Q: The target is a DUF1801 domain-containing protein from a Planctomycetaceae bacterium, and the binder is a nanobody. Which surface of the target does the starting design cover? Both chains are numbered sequentially from their first residue.
Target: MPTKKRPVKSAASEQPKRCEHDDSAAVSKYLEETDHPMKSVMESIRSAIVKSDRRITEGIKWNSPSFYLCGWFATMNLRSKESIVLVLHHGAKVKKESRLSETINDPSKLLKWLAADRATITFTSAEDFTKRRKALIAVIKQWADYQFASAQQV
Starting binder: QVQLQESGGGSVQAGGSLRLSCVASGSVDSIDLTDWYRQAPGKQRELVAGIFSTGIIFYGDFVKGRFTISRDNAKNTVYLQMDSLKPEDTAVYYCAAQNNDRDSDEWLYWGHGTQVTVSS

Modelled complex:
């Protein structure tokens, strides 16, 4: 009976280091130690992303809370004390041939596109996050699907 | 609870075509991904194609444009159109459905499989 959570590939033979790409303890420690007035909003964003798709894992990448599915695709930019910028991407380098900006349905215009495979969302308060939570989840689900489908391409 | 029923398998000569169907019933609104796998005797199960509820599609490496996945939401049915069939496509084809939400207890469902046999 295939009751495992790995519908596409077996983790036992092909997944070299789940801990490397799945380290929620490191993210929790990072957030507990961060001196940022919007910590509760950071946790809310984190929870919304991770819960939206069981395939998403989290860790610290680029010295920041980041999210992984067949590659790192989202990172929190916490430089401002007055906002949280979530950067959605397709790895460290921009892929100009990407169809991501043409694929994502974003009717509320949540995303600010910087490149074909790179966009940002800025949250300025807990109220701002609450109002846009459903739109965030919808975008994350689509981005995750694209990330997975892209990894299946030759 | 989701139930999946495959149909459309059978025997065909090389170069021929078959269309597989996967009909879902039960909690169908919870399905985020429907995909097809195949398994030949003595081989590992391998991905053939998938379609997300968002409409995004992907194919396994060996497909190379020969197969097309599609969906009819009114019928809760996902199709796999298989063209230019080769003897190495002979396998049992399985439909699978999954709920990607992390908090769901039951998240992966399999059909019974349908046999595809391609003779040279």
């Amino acid at each position: 009976m295939p009751t495992k959570k790995r519908p596409v590939k077996s983790a036992a033979s092909e997944q070299p280091k789940r801990c490397e790409h799945d380290d929620s303890a490191a993210v929790s420690k990072y957030l507990e130690e961060t001196d940022h007035p919007m910590k509760s909003v950071m946790e809310s964003i984190r929870s919304a992303i991770v819960k939206s798709d069981r395939r998403i894992t989290e860790g610290i990448k680029w010295n920041s809370p980041s999210f992984y599915l067949c590659g790192w695709f989202a990172t929190m930019n916490l430089r401002s004390k007055e906002s949280i910028v979530l950067v959605l991407h397709h790895g460290a380098k921009v892929k100009k041939e990407s169809r991501l900006s043409e694929t994502i349905n974003d009717p509320s215009k949540l995303l600010k596109w910087l490149a074909a495979d790179r966009a940002t969302i800025t949250f300025t308060s807990a109220e701002d996050f609450t109002k846009r939570r459903k739109a965030l989840i919808a975008v994350i689900k689509q981005w995750a699907d694209y990330q997975f489908a892209s990894a299946q391409q030759v | 609870q989701v139930q999946l029923q495959e149909s459309g398998g059978g025997s065909v000569q090389a170069g021929g075509s078959l269309r597989l169907s996967c009909v879902a019933s039960g909690s169908v609104d919870s399905i985020d991904l429907t995909d097809w796998y195949r398994q030949a005797p003595g081989k590992q199960r391998e991905l053939v194609a998938g379609i997300f509820s968002t409409g995004i599609i992907f194919y396994g490496d060996f497909v190379k444009g020969r197969f097309t996945i599609s969906r009819d939401n009114a019928k809760n049915t996902v199709y796999l159109q298989m063209d230019s069939l080769k003897p190495e496509d002979t396998a049992v084809y399985y439909c699978a459905a999954q709920n990607n939400d992390r908090d769901s207890d039951e998240w992966l469902y399999w059909g019974h499989g349908t046999q595809v046999t391609v003779s040279s």

A: It covers a patch made of two parts. One is a loop with the end of the helix before it, running from Val50 to Ile56. The other is a helix face that includes Lys141, Asp145, Phe148 and Gln152. The binder's second CDR lies mostly on that helix face: its Phe52, Ile56 and Phe58 pack there, and its Thr54 hydrogen-bonds to the target's Asp145. The third CDR works mostly on the loop, where the binder's Arg102 hydrogen-bonds to backbone and Trp107 packs on the target's Arg54. The structures and the binding effects alike are estimates from computer models, and no experiment has tested them.

Q: The first step pairs p.Asn100Phe with p.Leu108Thr, both in the third CDR. Would this variant be preferred over the running best, here the starting design, for engaging the target?

A: Yes, it is predicted to bind better, and both swaps carry forward. Asn100 packs on the target's Asp53 and pairs backbone to backbone with Arg54. Phe100 keeps both contacts and adds Ala12 and Arg55, probably because its ring offers more surface. Position 108 only grazes the target, near Lys4 before and Ser13 after. The pose also shifts, and the binder's Tyr37 gains a hydrogen bond to the target's Ser10. The two swaps are not separated, so neither earns the credit alone.

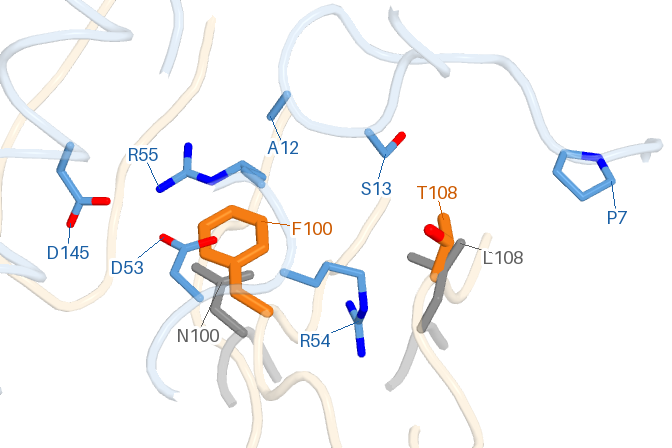
Close-up of p.Asn100Phe and p.Leu108Thr, with the old side chains in gray, the new ones in orange and target residues including Ala12, Asp53 and Arg55 in blue. Throughout, dashed lines are the polar contacts of just the one model drawn; only those that persist from model to model count as bonds in the text.

Q: Next is p.Arg102Thr. For my report I need a short answer: what is its expected effect on binding?

A: It is expected to diminish binding, by a large margin, so Arg102 stays. The Arg102 side chain hydrogen-bonds to the backbone of the target's Val50, Arg54 and Ile56, and packs on Val50, Lys51 and Arg54. With Thr the model finds no reliable placement, so there are no new contacts to read. A likely reason is that Thr is too short to replace so many contacts.

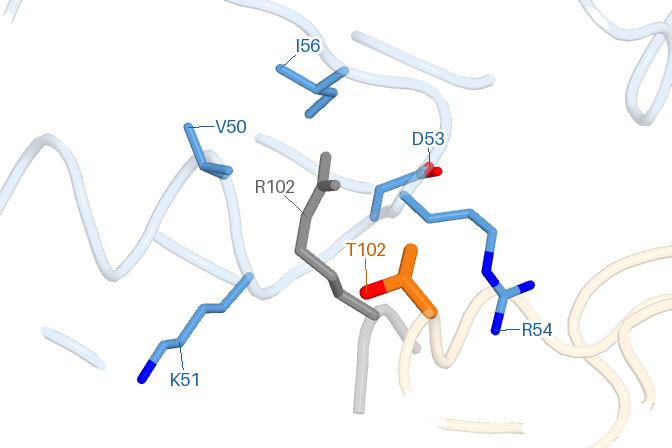
Close-up of p.Arg102Thr, laid onto the earlier design's pose, near the target's Val50, Lys51, Arg54 and Ile56.

Q: Any binding penalty from p.Phe100Val?

A: Yes, a large one is predicted, and Phe100 is kept. In the running best it packs on the target's Ala12, Asp53 and Arg55, beside its backbone pairing with Arg54. The Val variant gets no dependable pose. Val is smaller and has no ring, so it probably covers less of this surface.

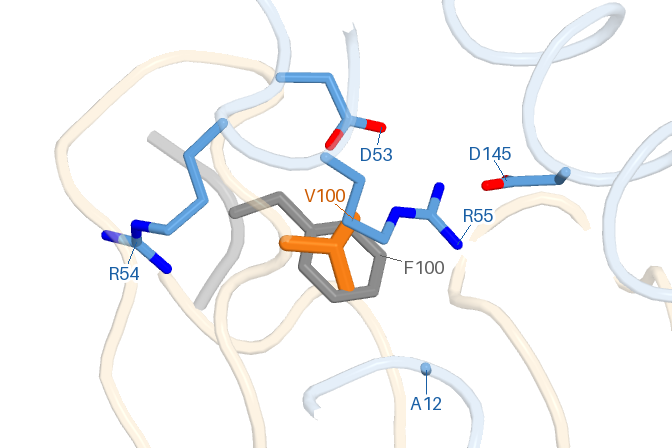
Close-up of p.Phe100Val, laid onto the earlier design's pose, near the target's Ala12, Asp53, Arg54 and Arg55.

Q: Identify the impact of p.Tyr59Ser plus p.Arg102Leu on the binding strength of this binder.

A: Predicted binding strength decreases sharply, and neither swap is kept. Tyr59, in the second CDR, has only marginal contact with the target's Gln152 and Gln153. Arg102 holds the backbone of Val50, Arg54 and Ile56. Neither new residue is placed with confidence. Leu has no side-chain group for hydrogen bonding, which may explain much of the loss, though this pair alone cannot divide the blame.

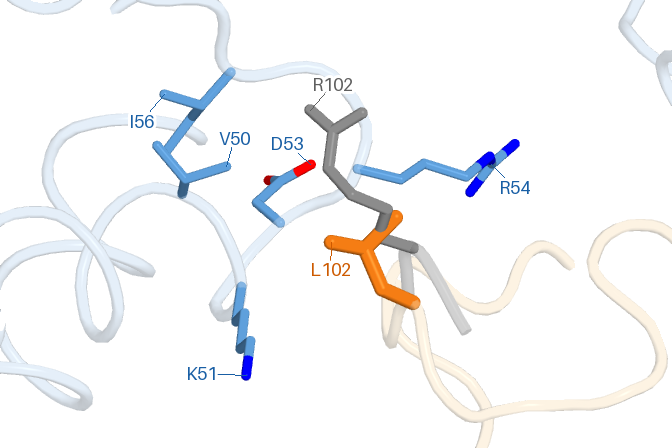
Close-up of p.Arg102Leu near the target's Val50, Lys51, Arg54 and Ile56.

Q: I'm deciding whether to order the variant with p.Leu33Asp and p.Thr54Ile. Does it bind the target better or worse than the running best?

A: Worse; predicted binding drops a long way, and both positions revert. Leu33, in the first CDR, just brushes the target's Ala12. Thr54 packs on the target's Gln142 and hydrogen-bonds to Asp145. The variant's pose is too uncertain to show what replaces these contacts. Ile cannot make that hydrogen bond, and Asp33 brings in a charge; either could hurt, and the step does not say which does.

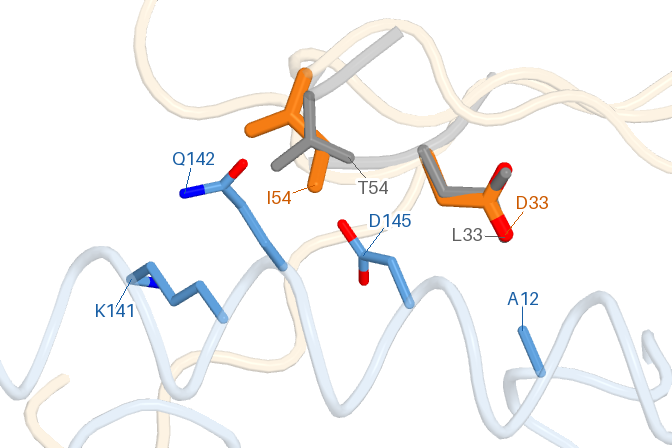
Close-up of p.Thr54Ile and p.Leu33Asp, laid onto the earlier design's pose, near the target's Ala12, Gln142 and Asp145.

Q: Now p.Phe52Leu together with p.Ser104Lys. Would that variant be preferred over the running best for engaging the target?

A: No, the running best is predicted to bind much better, and it stands unchanged. Phe52 packs on the target's Asp145 and Phe148, while Ser104 lies at the edge of contact with Arg54. The model settles on no clear pose for the variant. Leu gives up the aromatic ring facing Phe148, and Lys104 puts a positive charge near the target's Arg54. Both are plausible causes, and they are not separated here.

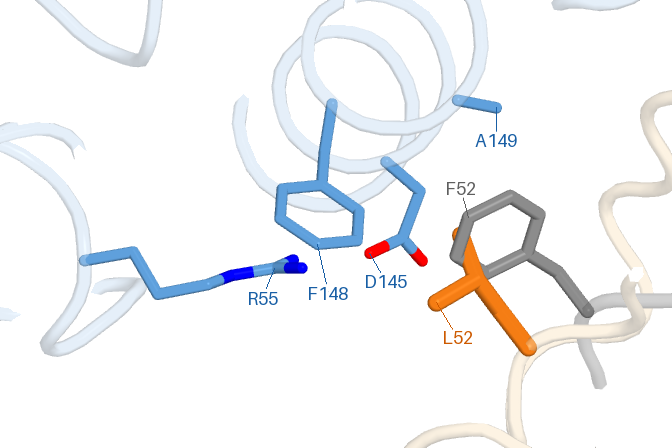
Close-up of p.Phe52Leu near the target's Arg55, Asp145, Phe148 and Ala149.

Q: The next step makes p.Leu33Ser and p.Trp107Tyr. In short, what is the expected effect on binding?

A: It is expected to enhance binding, by a large margin, and both swaps carry forward. The contacts don't explain why. Leu33 had only a faint contact with the target's Ala12, and Ser33 has no steady one. Tyr107 packs on the target's Arg54 just as Trp107 did, so an aromatic ring still sits there. The hydrogen bond from the binder's Tyr37 to Ser10 is even lost. Which swap matters more is unknown.

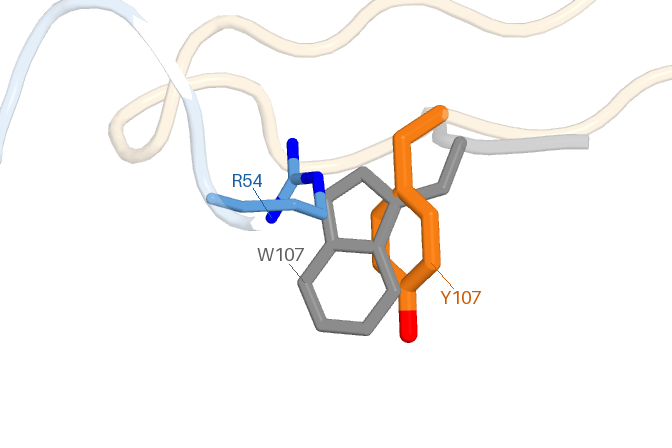
Close-up of p.Trp107Tyr beside the target's Arg54.

Q: Any binding penalty from p.Phe100Ile, made on that new running best?

A: Yes, a large predicted penalty, so Phe100 remains. Here it packs on the target's Asp53 and Arg55 and keeps its backbone pairing with Arg54. No trustworthy pose emerges for Ile. As with Val, a smaller side chain without a ring probably fills this spot less well.

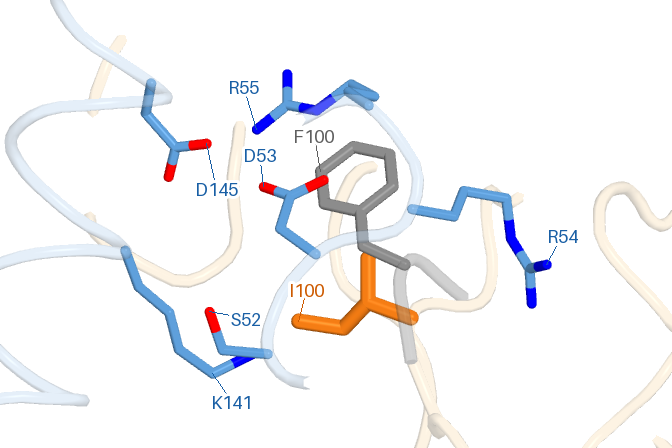
Close-up of p.Phe100Ile, laid onto the earlier design's pose, near the target's Asp53, Arg54 and Arg55.

Q: Identify the impact of p.Phe52Tyr plus p.Phe100Leu on binding strength.

A: Predicted binding strength falls heavily, and both Phe residues stay. Phe52 packs on the target's Arg55, Asp145 and Phe148; Phe100 packs on Asp53 and Arg55. The variant's contacts can't be read, as its pose is unsure. Tyr keeps a ring but adds a polar hydroxyl, whereas Leu loses the ring, so Leu100 may be the costlier change. This step can't confirm that.

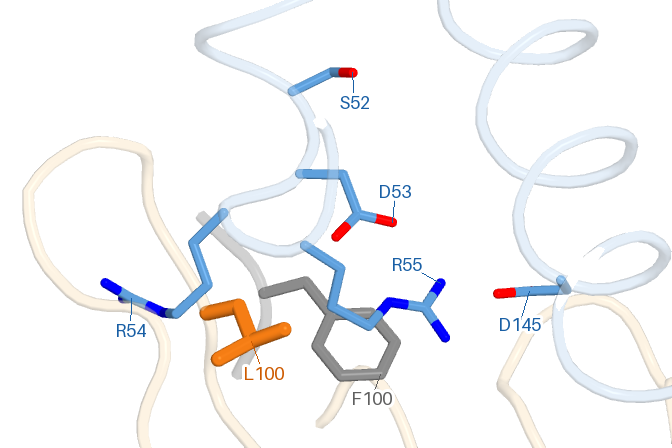
Close-up of p.Phe100Leu, laid onto the earlier design's pose, near the target's Asp53, Arg54 and Arg55.

Q: Then p.Phe100Leu by itself. If I'm deciding whether to order it, does it bind better or worse than the running best?

A: Worse; a large drop is predicted, and Phe100 is kept. This time the contacts are visible. Leu100 still pairs with the target's Arg54 through backbone and packs on Arg55, but it loses Asp53. The pose shifts, and the binder's Gln98 gains a hydrogen bond to Arg54 that doesn't make up the difference. The missing ring surface is the likely reason.

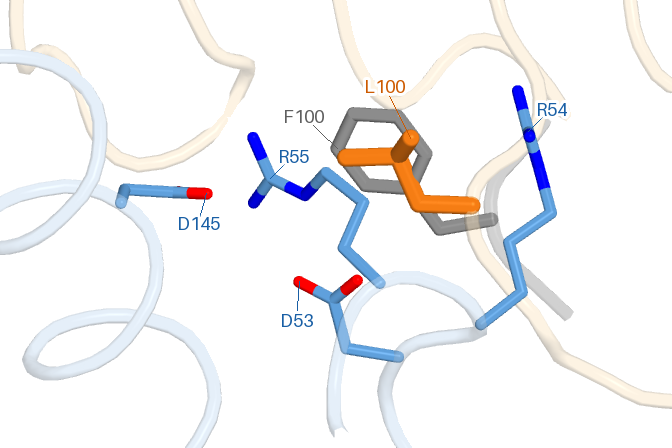
Close-up of p.Phe100Leu, with the old binder laid onto the new pose, near the target's Asp53, Arg54 and Arg55.

Q: And p.Phe52Leu alone: would it be preferred over the running best for engaging the target?

A: No, the running best is predicted to bind far better, and Phe52 stays. It packs on the target's Arg55, Asp145 and Phe148, and the Leu variant has no pose firm enough to compare. With no partner swap to share the blame, losing the ring at 52 appears costly in itself.

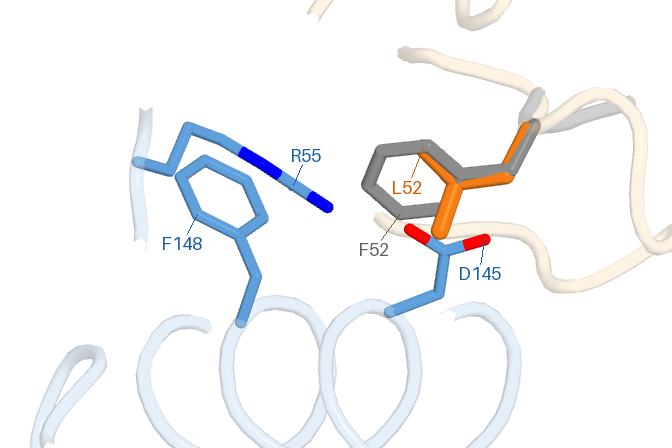
Close-up of p.Phe52Leu, laid onto the earlier design's pose, near the target's Arg55, Asp145 and Phe148.

Q: What is the expected effect of p.Phe58Leu with p.Arg102His, in brief?

A: It is expected to diminish binding strongly, and neither swap is kept. Leu58 still packs on the target's Phe148 and Ala149 but loses Gln152. His102 still packs on Lys51 and Arg54, but loses Val50, the side-chain hydrogen bonds to the backbone of Val50 and Ile56, and the backbone pairing with Lys51. The pose shifts too. His is shorter than Arg, which may explain the lost hydrogen bonds, but the two swaps are not separated.

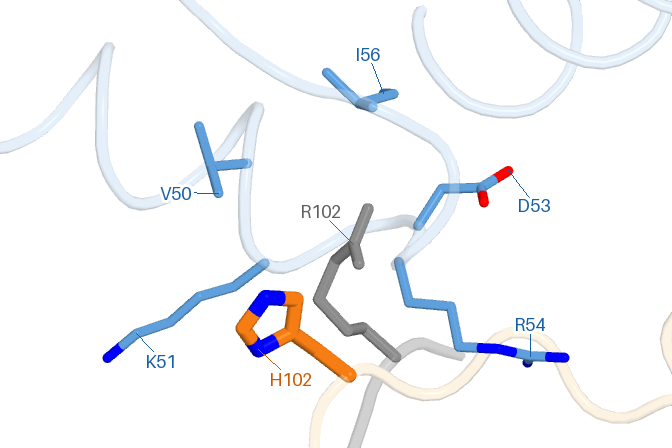
Close-up of p.Arg102His near the target's Val50, Lys51, Arg54 and Ile56.

Q: Any binding penalty from p.Asp32Tyr plus p.Phe52Arg?

A: Yes, a large one is predicted, and both positions revert. In the running best, Asp32 forms a salt bridge with the target's Lys141, and Phe52 packs on Arg55, Asp145 and Phe148. The variant is not placed reliably. Tyr32 cannot keep the salt bridge, and Arg52 swaps a ring for a charge near the target's Arg55. Either may contribute.

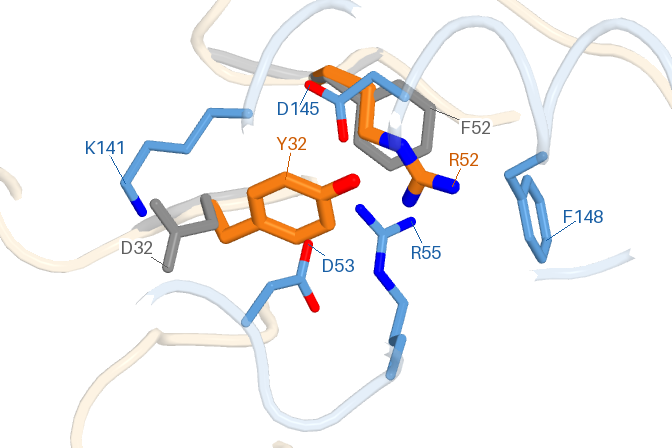
Close-up of p.Phe52Arg and p.Asp32Tyr, laid onto the earlier design's pose, near the target's Arg55, Lys141, Asp145 and Phe148.

Q: Identify the impact of p.Glu106Lys on the binding strength of this binder.

A: Predicted binding strength increases, and Lys106 carries forward. The residue has no steady contact with the target before or after, so its reversed charge has no visible partner there. The pose shifts, though: the binder's Ile56 now also packs on the target's Gln142, and Gln98 hydrogen-bonds to Arg54. Those gains may help, but how the swap brings them about is unclear.

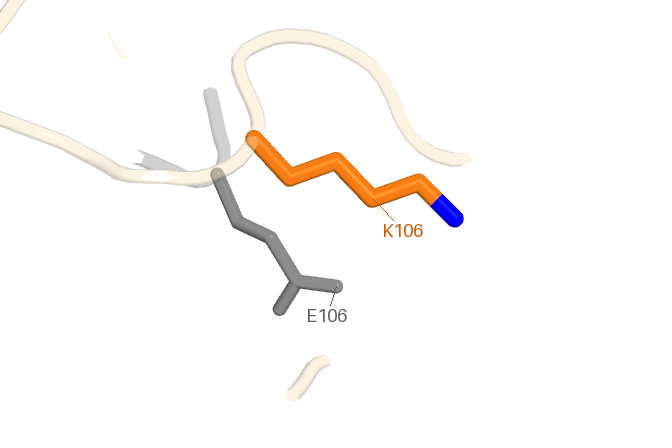
Close-up of p.Glu106Lys, with no target residue near enough to be drawn.

Q: Next, p.Arg102Ile. Would ordering it give better or worse binding than the running best?

A: Worse; binding is predicted to drop, and Arg102 stays. Ile102 packs on the target's Lys51 and Arg54, but loses Val50 and every side-chain hydrogen bond to the backbone of Val50, Arg54 and Ile56. Ile has no polar group to make them. New contacts elsewhere, such as the binder's Asp35 hydrogen-bonding to Gln15, don't compensate in the prediction.

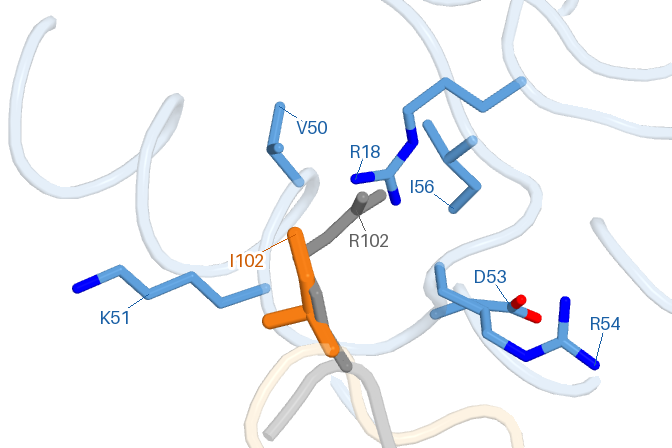
Close-up of p.Arg102Ile near the target's Val50, Lys51, Arg54 and Ile56.

Q: Which design stands at the end, and how does it compare with the start?

A: The best is the one carrying Ser33, Phe100, Lys106, Tyr107 and Thr108, predicted to bind far better than the starting design.
Final binder: QVQLQESGGGSVQAGGSLRLSCVASGSVDSIDSTDWYRQAPGKQRELVAGIFSTGIIFYGDFVKGRFTISRDNAKNTVYLQMDSLKPEDTAVYYCAAQNFDRDSDKYTYWGHGTQVTVSS

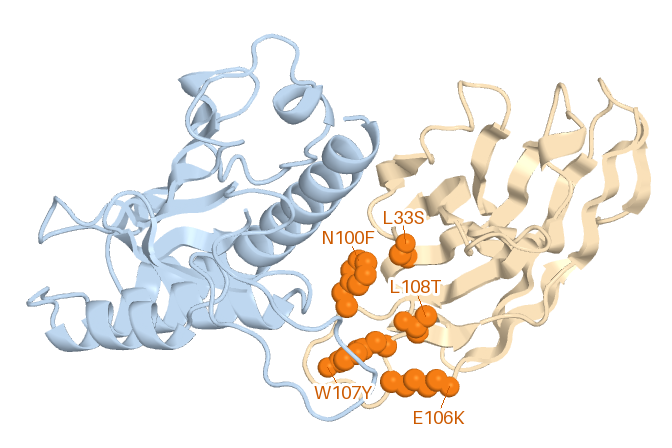
The whole final complex, with the target in pale blue, the binder in pale orange and the side chains that differ from the start as orange spheres.

Q: So what does this target want from a binder?

A: The predictions favor aromatic rings at two binder positions. Phe100 sits against the target's Asp53 and Arg55, and Val, Ile and Leu each cost a lot there on their own. Phe52 sits against Asp145 and Phe148; Leu alone is costly, while Tyr and Arg failed only alongside other swaps. Position 102 favors a long side chain that can hydrogen-bond to the loop's backbone. Thr and Ile lose ground there alone, and Leu and His do so in pairs.

Other positions carry more doubt. Thr54, which hydrogen-bonds to Asp145, and Phe58, on Phe148, Ala149 and Gln152, look worth keeping, but were changed only in pairs. Ile56 packs on the same helix face and was never varied. At 107, Trp and Tyr both pack on Arg54, so a ring suits that spot. Lys106 helps in the prediction without touching the target, a reminder that contacts don't explain everything.

What to avoid, then, is trimming the rings at 52 and 100 to aliphatic side chains, or giving up Arg102's hydrogen bonds for a shorter or greasy residue.